Mutating a minibinder against cysteine dioxygenase

The target is cysteine dioxygenase from leotiomyceta.

Target sequence: MPFIENQTTTAEPIVPVDVKGKDAFHKLVDDLSAVLGPSSGLDSDDVDPMDIQKLMEGYVSNHEEWQRYALADESRAYTRNLVDEGNGKSNLLVLVWNPGKSSPIHDHANAHCVMKILHGSLKEHRYDWPEQDKINNGEACPLTVTKETILRENEVAYMSDKLGLHKISNPDPNDFAISLHLYTPPNAAHFGCSLFDEKTGKSHHIKQCTFFSNRGLKL

Starting binder sequence: QKRLSKAEFSMRMYVQIYLRRRREKKERGEDDDDDEEDFLAFFDEEDLKKAFSAKQLDELLALFRKLQ

The predicted pose of the binder on its target:
């Protein structure tokens, strides 16, 4: 049986992505921006992360539609490539994970994070927050994995600080992994996030989670 | 619509990385040395052999020639 792939239900014409006549990926970009209410954040009644997750689940990944955003860099574990800002309420990013590389253990800067796999697979390790009083008193609080999940192409996951911390890894030593992330509100880009040491539970804050590219243009 | 195999997608990523790094060197006024030996030397040879068969390495070099 030959493999049949349908990158969209409607075949895209020869029209370039950056002209009128949007493909399914850029329709998803518009729909994600439109679903955000007048406010955002973990406690906002205007944001239901399930609506974001359902939109992402409905998109069937077609590399021709998003590849212009998938800029890789060999010198780091992964790149963060800005696709859209949702009129200031979000960041929609394409992350490119080098073979076998991982993020640090990190928080989400009081924001929702919805992640979809566009290519390959990613492994998520989750951790509970360390006991800050113990760390402030000089005691080590080693972080332990509370959950491990393998996410495959087109699968979607949700994360926020209410669920703990996580580390994301590309388990394939021979291929890149590509993921689509929506963060709302865009706190990591504006205020940074914290990275955690697995053996001690100690953290340090990075002041800004910067972008490698903006709408396909390396910064 | 043409579909890329896993190997073909990966090859395009390696060529993309190299060509961007070469362009960045040129923008800094550094030497623009541009042959297949420089391409292969840029990446760790053992990593390329893990990712690609010998036939696929030939295909990777052919793709590099096409896209530069």
């Amino acid at each position: 049986m030959p493999f049949i792939e349908n990158q969209t239900t409607t075949a895209e014409p020869i029209v370039p992505v950056d002209v009128k006549g949007k493909d399914a990926f850029h329709k998803l970009v518009d729909d994600l921006s439109a679903v955000l209410g007048p406010s955002s954040g973990l406690d906002s009644d205007d944001v239901d992360p399930m609506d974001i997750q359902k939109l992402m689940e409905g998109y069937v990944s077609n590399h021709e539609e998003w590849q212009r955003y998938a800029l890789a860099d060999e010198s780091r574990a992964y790149t963060r490539n800005l696709v859209d800002e949702g009129n200031g309420k979000s960041n929609l990013l394409v992350l490119v994970w080098n073979p076998g590389k991982s993020s640090p253990i990190h928080d989400h800067a009081n924001a929702h994070c919805v992640m979809k796999i566009l290519h390959g697979s990613l492994k998520e390790h989750r951790y509970d927050w360390p006991e800050q009083d113990k760390i402030n008193n000089g005691e080590a609080c080693p972080l332990t994995v509370t959950k491990e999940t393998i996410l495959r192409e087109n699968e979607v996951a949700y994360m926020s600080d209410k669920l703990g911390l996580h580390k994301i890894s590309n388990p394939d030593p021979n291929d890149f992994a590509i993921s689509l992330h929506l963060y709302t509100p865009p706190n990591a880009a504006h205020f940074g996030c914290s990275l955690f040491d697995e053996k001690t539970g100690k953290s340090h804050h990075i002041k800004q989670c910067t972008f490698f590219s903006n709408r396909g243009l390396k910064l | 619509q043409k579909r890329l195999s896993k190997a073909e997608f990966s090859m395009r990523m390696y060529v993309q990385i190299y060509l961007r790094r070469r362009r960045e060197k040129k923008e800094r006024g550094e030497d623009d040395d541009d042959d297949e030996e420089d391409f292969l030397a840029f990446f760790d040879e053992e990593d390329l052999k893990k990712a690609f068969s010998a036939k696929q390495l030939d295909e990777l070099l052919a793709l590099f020639r096409k896209l530069q």

Every structure and binding outcome described here is a computed prediction, not a measurement.

Trial 1 makes Leu4Val in a loop of the starting binder, the initial baseline, where leucine rests against target His63. Predicted binding is essentially unchanged. The shorter valine only grazes target His63 and Glu64, suggesting that leucine's packing contributes little. Leu4 stays.

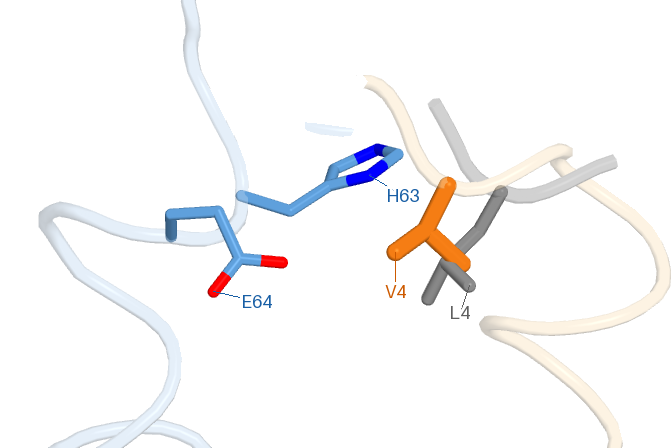
Leu4Val beside target His63 and Glu64, with the old side chain gray, the new one orange and target residues blue. The close-ups each come from a single predicted structure, whose polar contacts are dashed; the text counts only contacts that most of the models share.

Trial 2 makes Arg20His in helix 1. The arginine hydrogen-bonds to the target's Ala72 backbone, forms salt bridges with Asp73 and Glu74, and lies against Phe212 and Lys218. The mutation is computed to be unfavorable and is dropped. The variant cannot be placed reliably, but histidine, shorter and mostly neutral, probably cannot span the same partners.

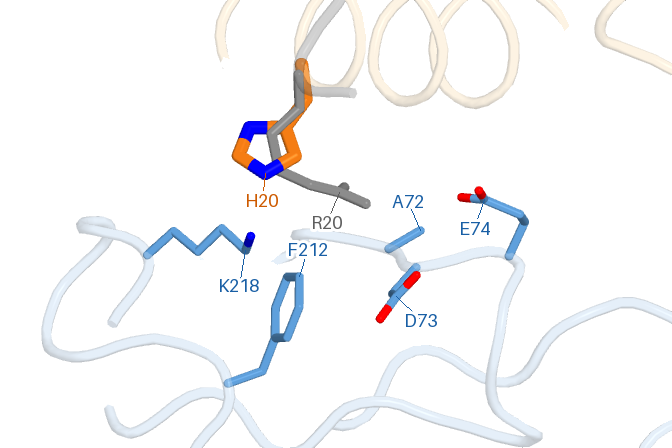
Arg20His with target Ala72, Asp73, Glu74, Phe212 and Lys218.

Trial 3 combines Met13Leu/Ala51Arg. Met13, in helix 1, contacts target Phe176, while Ala51, in helix 3, just reaches target Asn174. The computed effect is neutral, and the baseline stands. Leu13 still meets Phe176, and Arg51 adds a hydrogen bond to the target's Asn174 backbone and a salt bridge to Asp175. However, the binder shifts and its Arg20 loses the bridge to target Glu74, so gains and losses may cancel.

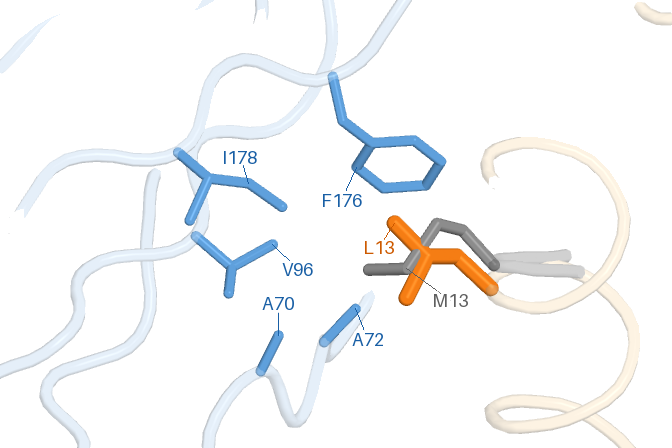
Met13Leu with target Ala70, Ala72, Val96, Phe176 and Ile178.

Trial 4 makes Leu4Met/Phe9Ile. Leu4 touches target His63, and Phe9, in helix 1, sits among target His63, Trp66, His119 and Ile178. The modelled interface improves, and this variant becomes the baseline. Met4 keeps the His63 contact, while Ile9 retains only His63 and His119. Binder Arg3 now meets target Asn62, and binder Met13 meets target Val96. Neighboring residues may be settling more closely, though neither mutation can be credited alone.

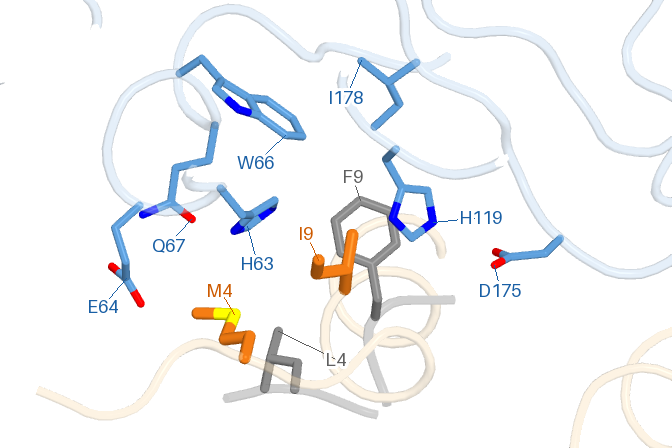
Leu4Met/Phe9Ile with target residues including His63, Trp66, His119 and Ile178.

Trial 5 tests Arg21Lys/Phe42Leu. Arg21, in helix 1, forms salt bridges with target Asp73 and Glu74, and Phe42, in helix 2, leans on that same glutamate. The pair is predicted to diminish binding and is discarded. Lys21 bridges only to Glu74, which Leu42 scarcely reaches. Arginine's broad charged group may serve adjacent carboxylates better than lysine's amine, although reduced packing could also explain the loss.

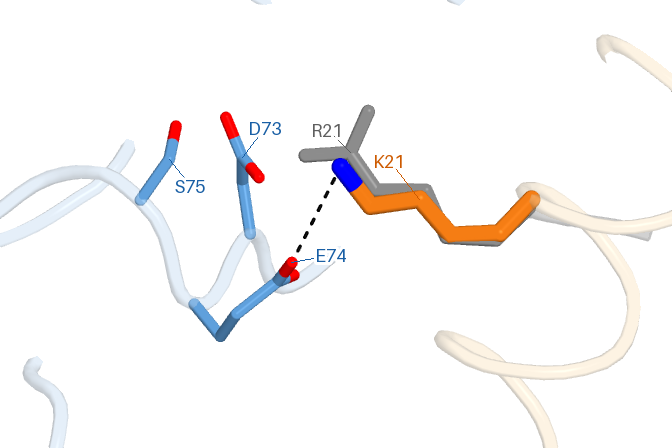
Arg21Lys with target Asp73, Glu74 and Ser75.

Trial 6, Tyr14Arg, replaces a helix 1 ring that lies against target Phe176. The modelled interface deteriorates, so Tyr14 stays. Arg14 finds no lasting partner, the binder moves, and its Arg20 loses the bridge to target Asp73. A flexible, charged side chain seems a poor substitute for aromatic packing here.

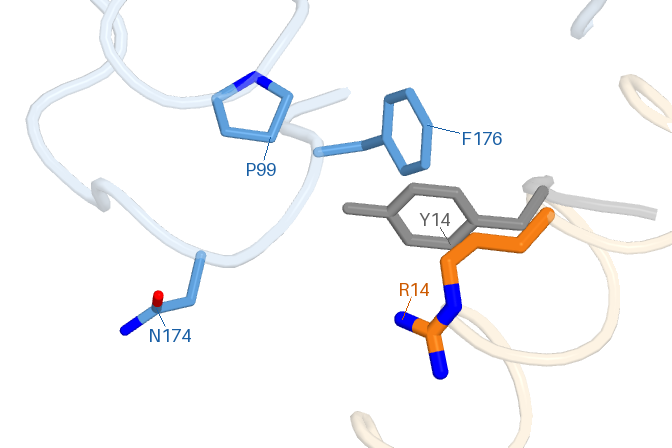
Tyr14Arg with target Pro99, Asn174 and Phe176.

Trial 7 makes Ile9Phe/Val15Ile in helix 1. Ile9 touches target His63 and His119, whereas Val15 has no consistent target partner. Predicted binding stays about level, and neither mutation is kept. Phe9 regains target Trp66 and Ile178, and Ile15 remains uninvolved. The ring's wider contact brings no evident benefit, and the tie hints that Met4 mattered in trial 4, although Val15Ile clouds the comparison.

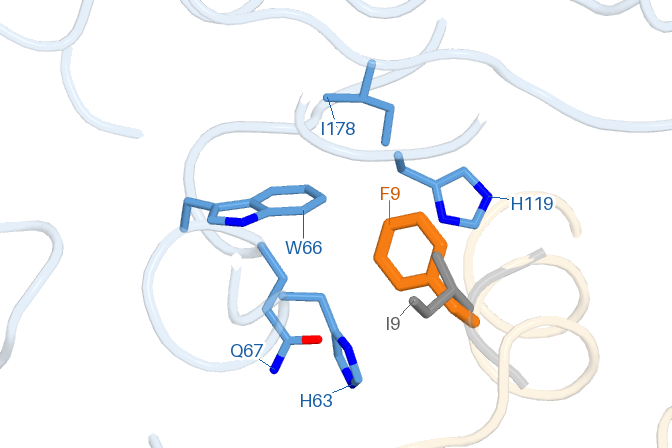
Ile9Phe with target His63, Trp66, Gln67, His119 and Ile178.

Trial 8, Ser10Phe, changes a helix 1 serine that hydrogen-bonds to target Asp175. It is computed to be strongly unfavorable and is rejected. No dependable bound arrangement emerges. Phenylalanine lacks the hydroxyl needed for that bond, and its bulk probably crowds a place where the helix runs close to the target.

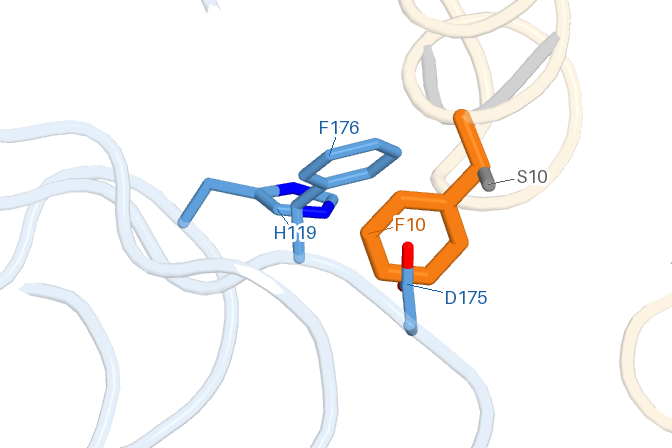
Ser10Phe laid onto the baseline pose, with target His119, Asp175 and Phe176.

Trial 9 makes Met4Arg in the binder loop, where methionine contacts target His63. The mutation is predicted to boost binding and enters the baseline. Arg4 hydrogen-bonds to target His63 and Gln67 and lies along His63 and Glu64. Its long stem probably preserves packing while its charged tip suits this polar, acidic patch. The gain comes despite lost packing against target Glu74 and a lost bridge from binder Arg20 to target Asp73.

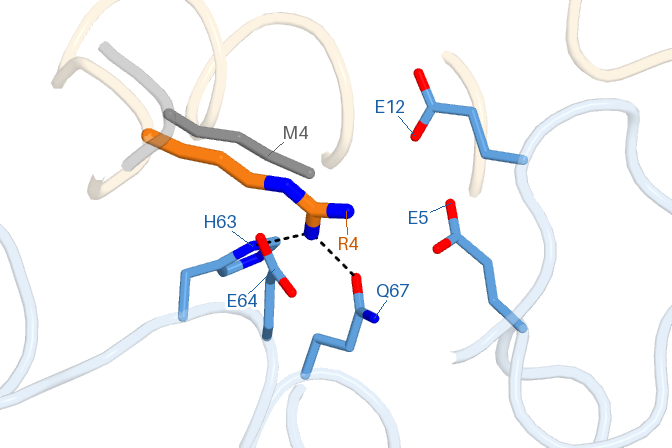
Met4Arg with target residues including His63, Glu64 and Gln67.

Trial 10 pairs Ile9Phe/Glu24Lys in helix 1. Ile9 meets target His63 and His119, and Glu24 forms a salt bridge with target Lys218. The modelled interface deteriorates sharply, leaving the baseline in place. Phe9 again reaches target Trp66 and Ile178, but Lys24 has no stable contact, the binder shifts, and its Arg4 leaves target His63 and Glu64. Repulsion between the lysines is a plausible cause, though the larger ring may contribute.

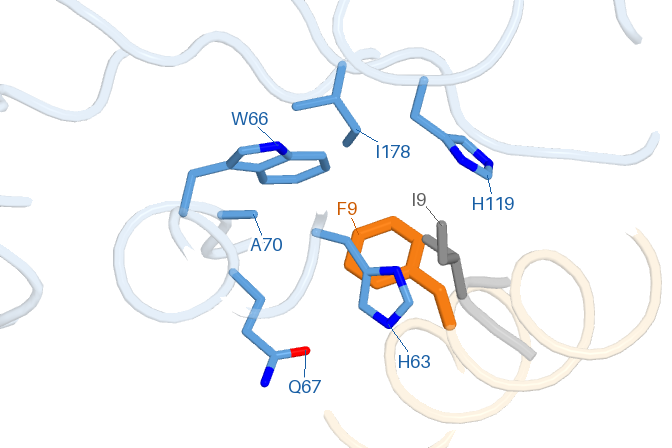
Ile9Phe with target His63, Trp66, Gln67, Ala70, His119 and Ile178.

Trial 11 returns to Met13Leu/Ala51Arg. In this baseline Met13 touches target Val96, Phe176 and Ile178, and Ala51 rests on target Asn174. The pair is computed to be favorable and is carried forward. Leu13 keeps only Phe176, while Arg51 hydrogen-bonds to the target's Asn174 backbone and pairs with Asp175. The binder shifts, bringing its Gln16 against target Leu71. These mutations were neutral in trial 3, so their value apparently depends on the residues now at binder positions 4 and 9.

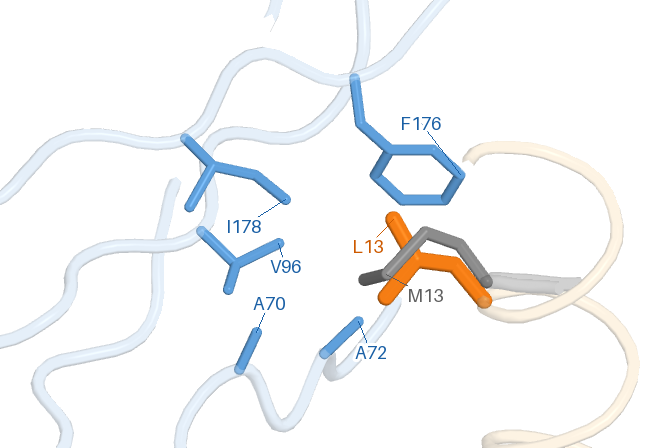
Met13Leu among target Ala70, Ala72, Val96, Phe176 and Ile178.

Trial 12 makes Tyr14Phe/Arg20Gln. Tyr14 contacts target Phe176, while Arg20 bonds to the target's Ala72 backbone and lies against Phe212 and Lys218. The pair is predicted to diminish binding greatly and is dropped. Phe14 preserves the aromatic contact, but Gln20 only brushes Lys218, and binder Arg4 loses its hydrogen bonds. Losing Arg20 is the likelier cause, in keeping with trial 2, although a role for the tyrosine hydroxyl is not excluded.

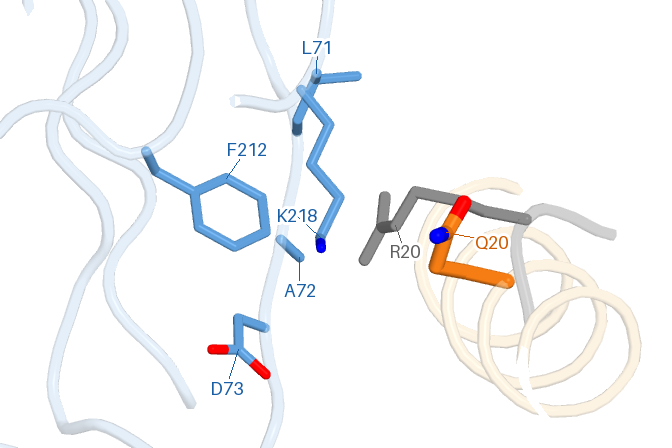
Arg20Gln with target Leu71, Ala72, Asp73, Phe212 and Lys218.

Trial 13 tests Gln16Lys/Arg51His. Gln16, in helix 1, hydrogen-bonds to the target backbone at Ala70 and Ala72 and touches Leu71, while Arg51 engages target Asn174 and Asp175. The combination is computed to be highly unfavorable and is set aside. Its placement is too uncertain to assign contacts. Lysine cannot both donate and accept hydrogen bonds as glutamine's amide does, and histidine lacks arginine's reach and dependable charge, so either could be responsible.

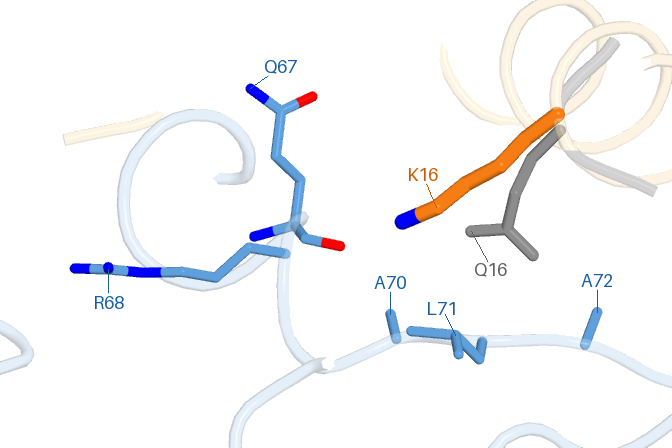
Gln16Lys laid onto the baseline pose, with target Gln67, Arg68, Ala70, Leu71 and Ala72.

Trial 14 makes Ser10Thr/Gln16Met, changing the serine bonded to target Asp175 and the glutamine bonded to the backbone of target Ala70 and Ala72. The modelled interface deteriorates severely, and the baseline is retained. Again no reliable pose is found. Methionine cannot reproduce the amide's hydrogen bonds, and threonine, although it keeps a hydroxyl, adds a methyl branch that may fit poorly.

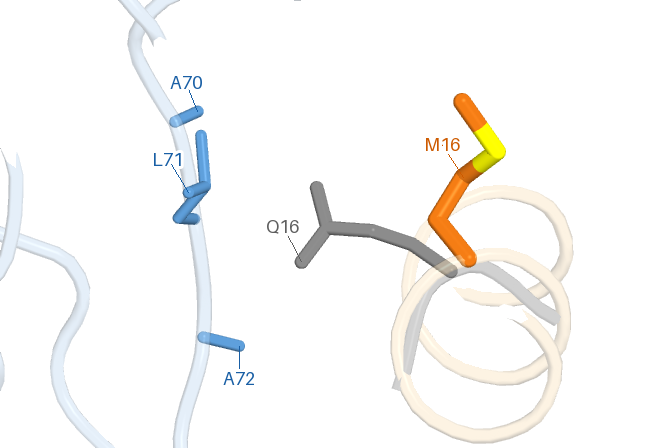
Gln16Met laid onto the baseline pose, with target Ala70, Leu71 and Ala72.

Trial 15 combines Arg3Trp/Arg12Ser. Arg3, in the loop, rests on target Asn62, and Arg12, in helix 1, skims target His63 and Gln67. The pair is predicted to diminish binding and is not kept. Trp3 only grazes target Glu64, and Ser12 target His63. The binder moves, and its Arg4 loses hold of both those residues. The replaced arginines may help position the loop or supply useful positive charge near an acidic surface.

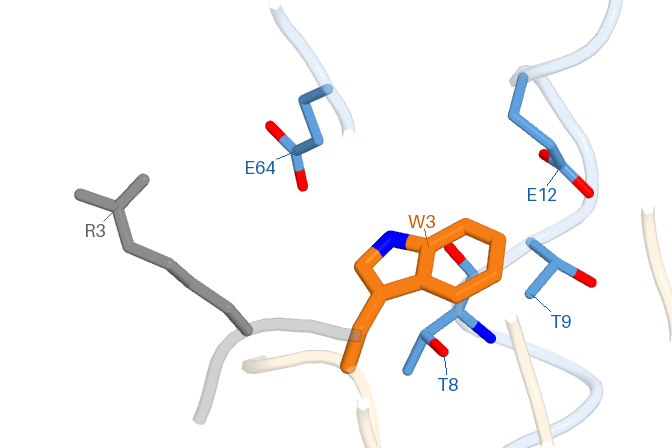
Arg3Trp, with the old binder laid onto the new pose, beside target Thr8, Thr9, Glu12 and Glu64.

Trial 16 makes Ile9Phe/Arg51Lys. Ile9 contacts target His63 and His119, and Arg51 bonds to the target's Asn174 backbone and Asp175 side chain. The pair is computed to be unfavorable and is rejected. Lys51 still touches Asn174 but makes neither the hydrogen bond nor the salt bridge. Phe9 spreads onto target Trp66, Gln67 and Ile178, while binder Arg4 loses its bonds to target His63 and Gln67. The ring may compete with Arg4, but its effect cannot be separated from the lysine's.

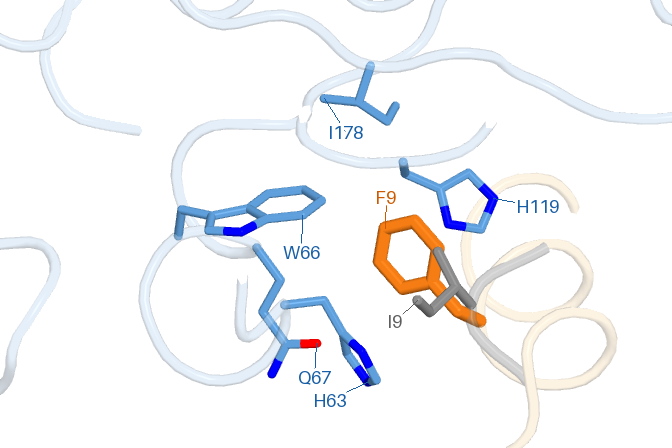
Ile9Phe among target His63, Trp66, Gln67, His119 and Ile178.

The best design is the baseline from trial 11, which differs from the start by Leu4Arg/Phe9Ile/Met13Leu/Ala51Arg. Its interface is confidently modelled, and its predicted binding is far better than that of the starting design.

Final binder sequence: QKRRSKAEISMRLYVQIYLRRRREKKERGEDDDDDEEDFLAFFDEEDLKKRFSAKQLDELLALFRKLQ

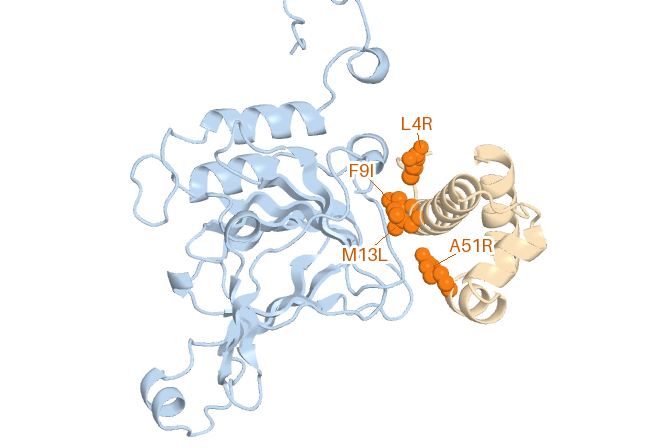
The final complex, with the target pale blue, the binder pale orange and side chains that differ from the start as orange spheres.

Against this target, the predictions favor a binder whose helix 1 combines modest hydrophobic packing with well-placed hydrogen bonds. Binder Ile9 covers target His63 and His119, while binder Leu13 and an aromatic residue at position 14 meet target Phe176. The helix's polar anchors are a small serine at 10 for target Asp175, a glutamine at 16 for the target backbone at Ala70 and Ala72, an arginine at 20 spanning target Ala72, Phe212 and Lys218, and an acidic residue at 24 facing that lysine. Beyond the helix, arginines are favored at binder position 4, for target His63, Glu64 and Gln67, and at 51, for target Asn174 and Asp175.

The clearest things to avoid in the binder, each tested alone, are a bulky ring at 10, arginine at 14 and histidine at 20. Paired mutations argue less directly against replacing Gln16, reversing the charge at 24, placing Phe9 alongside Arg4, or giving up the arginines at 3, 12, 21 and 51. Additional contacts do not always raise predicted binding, and their value appears to depend on whether the rest of the interface can accommodate them.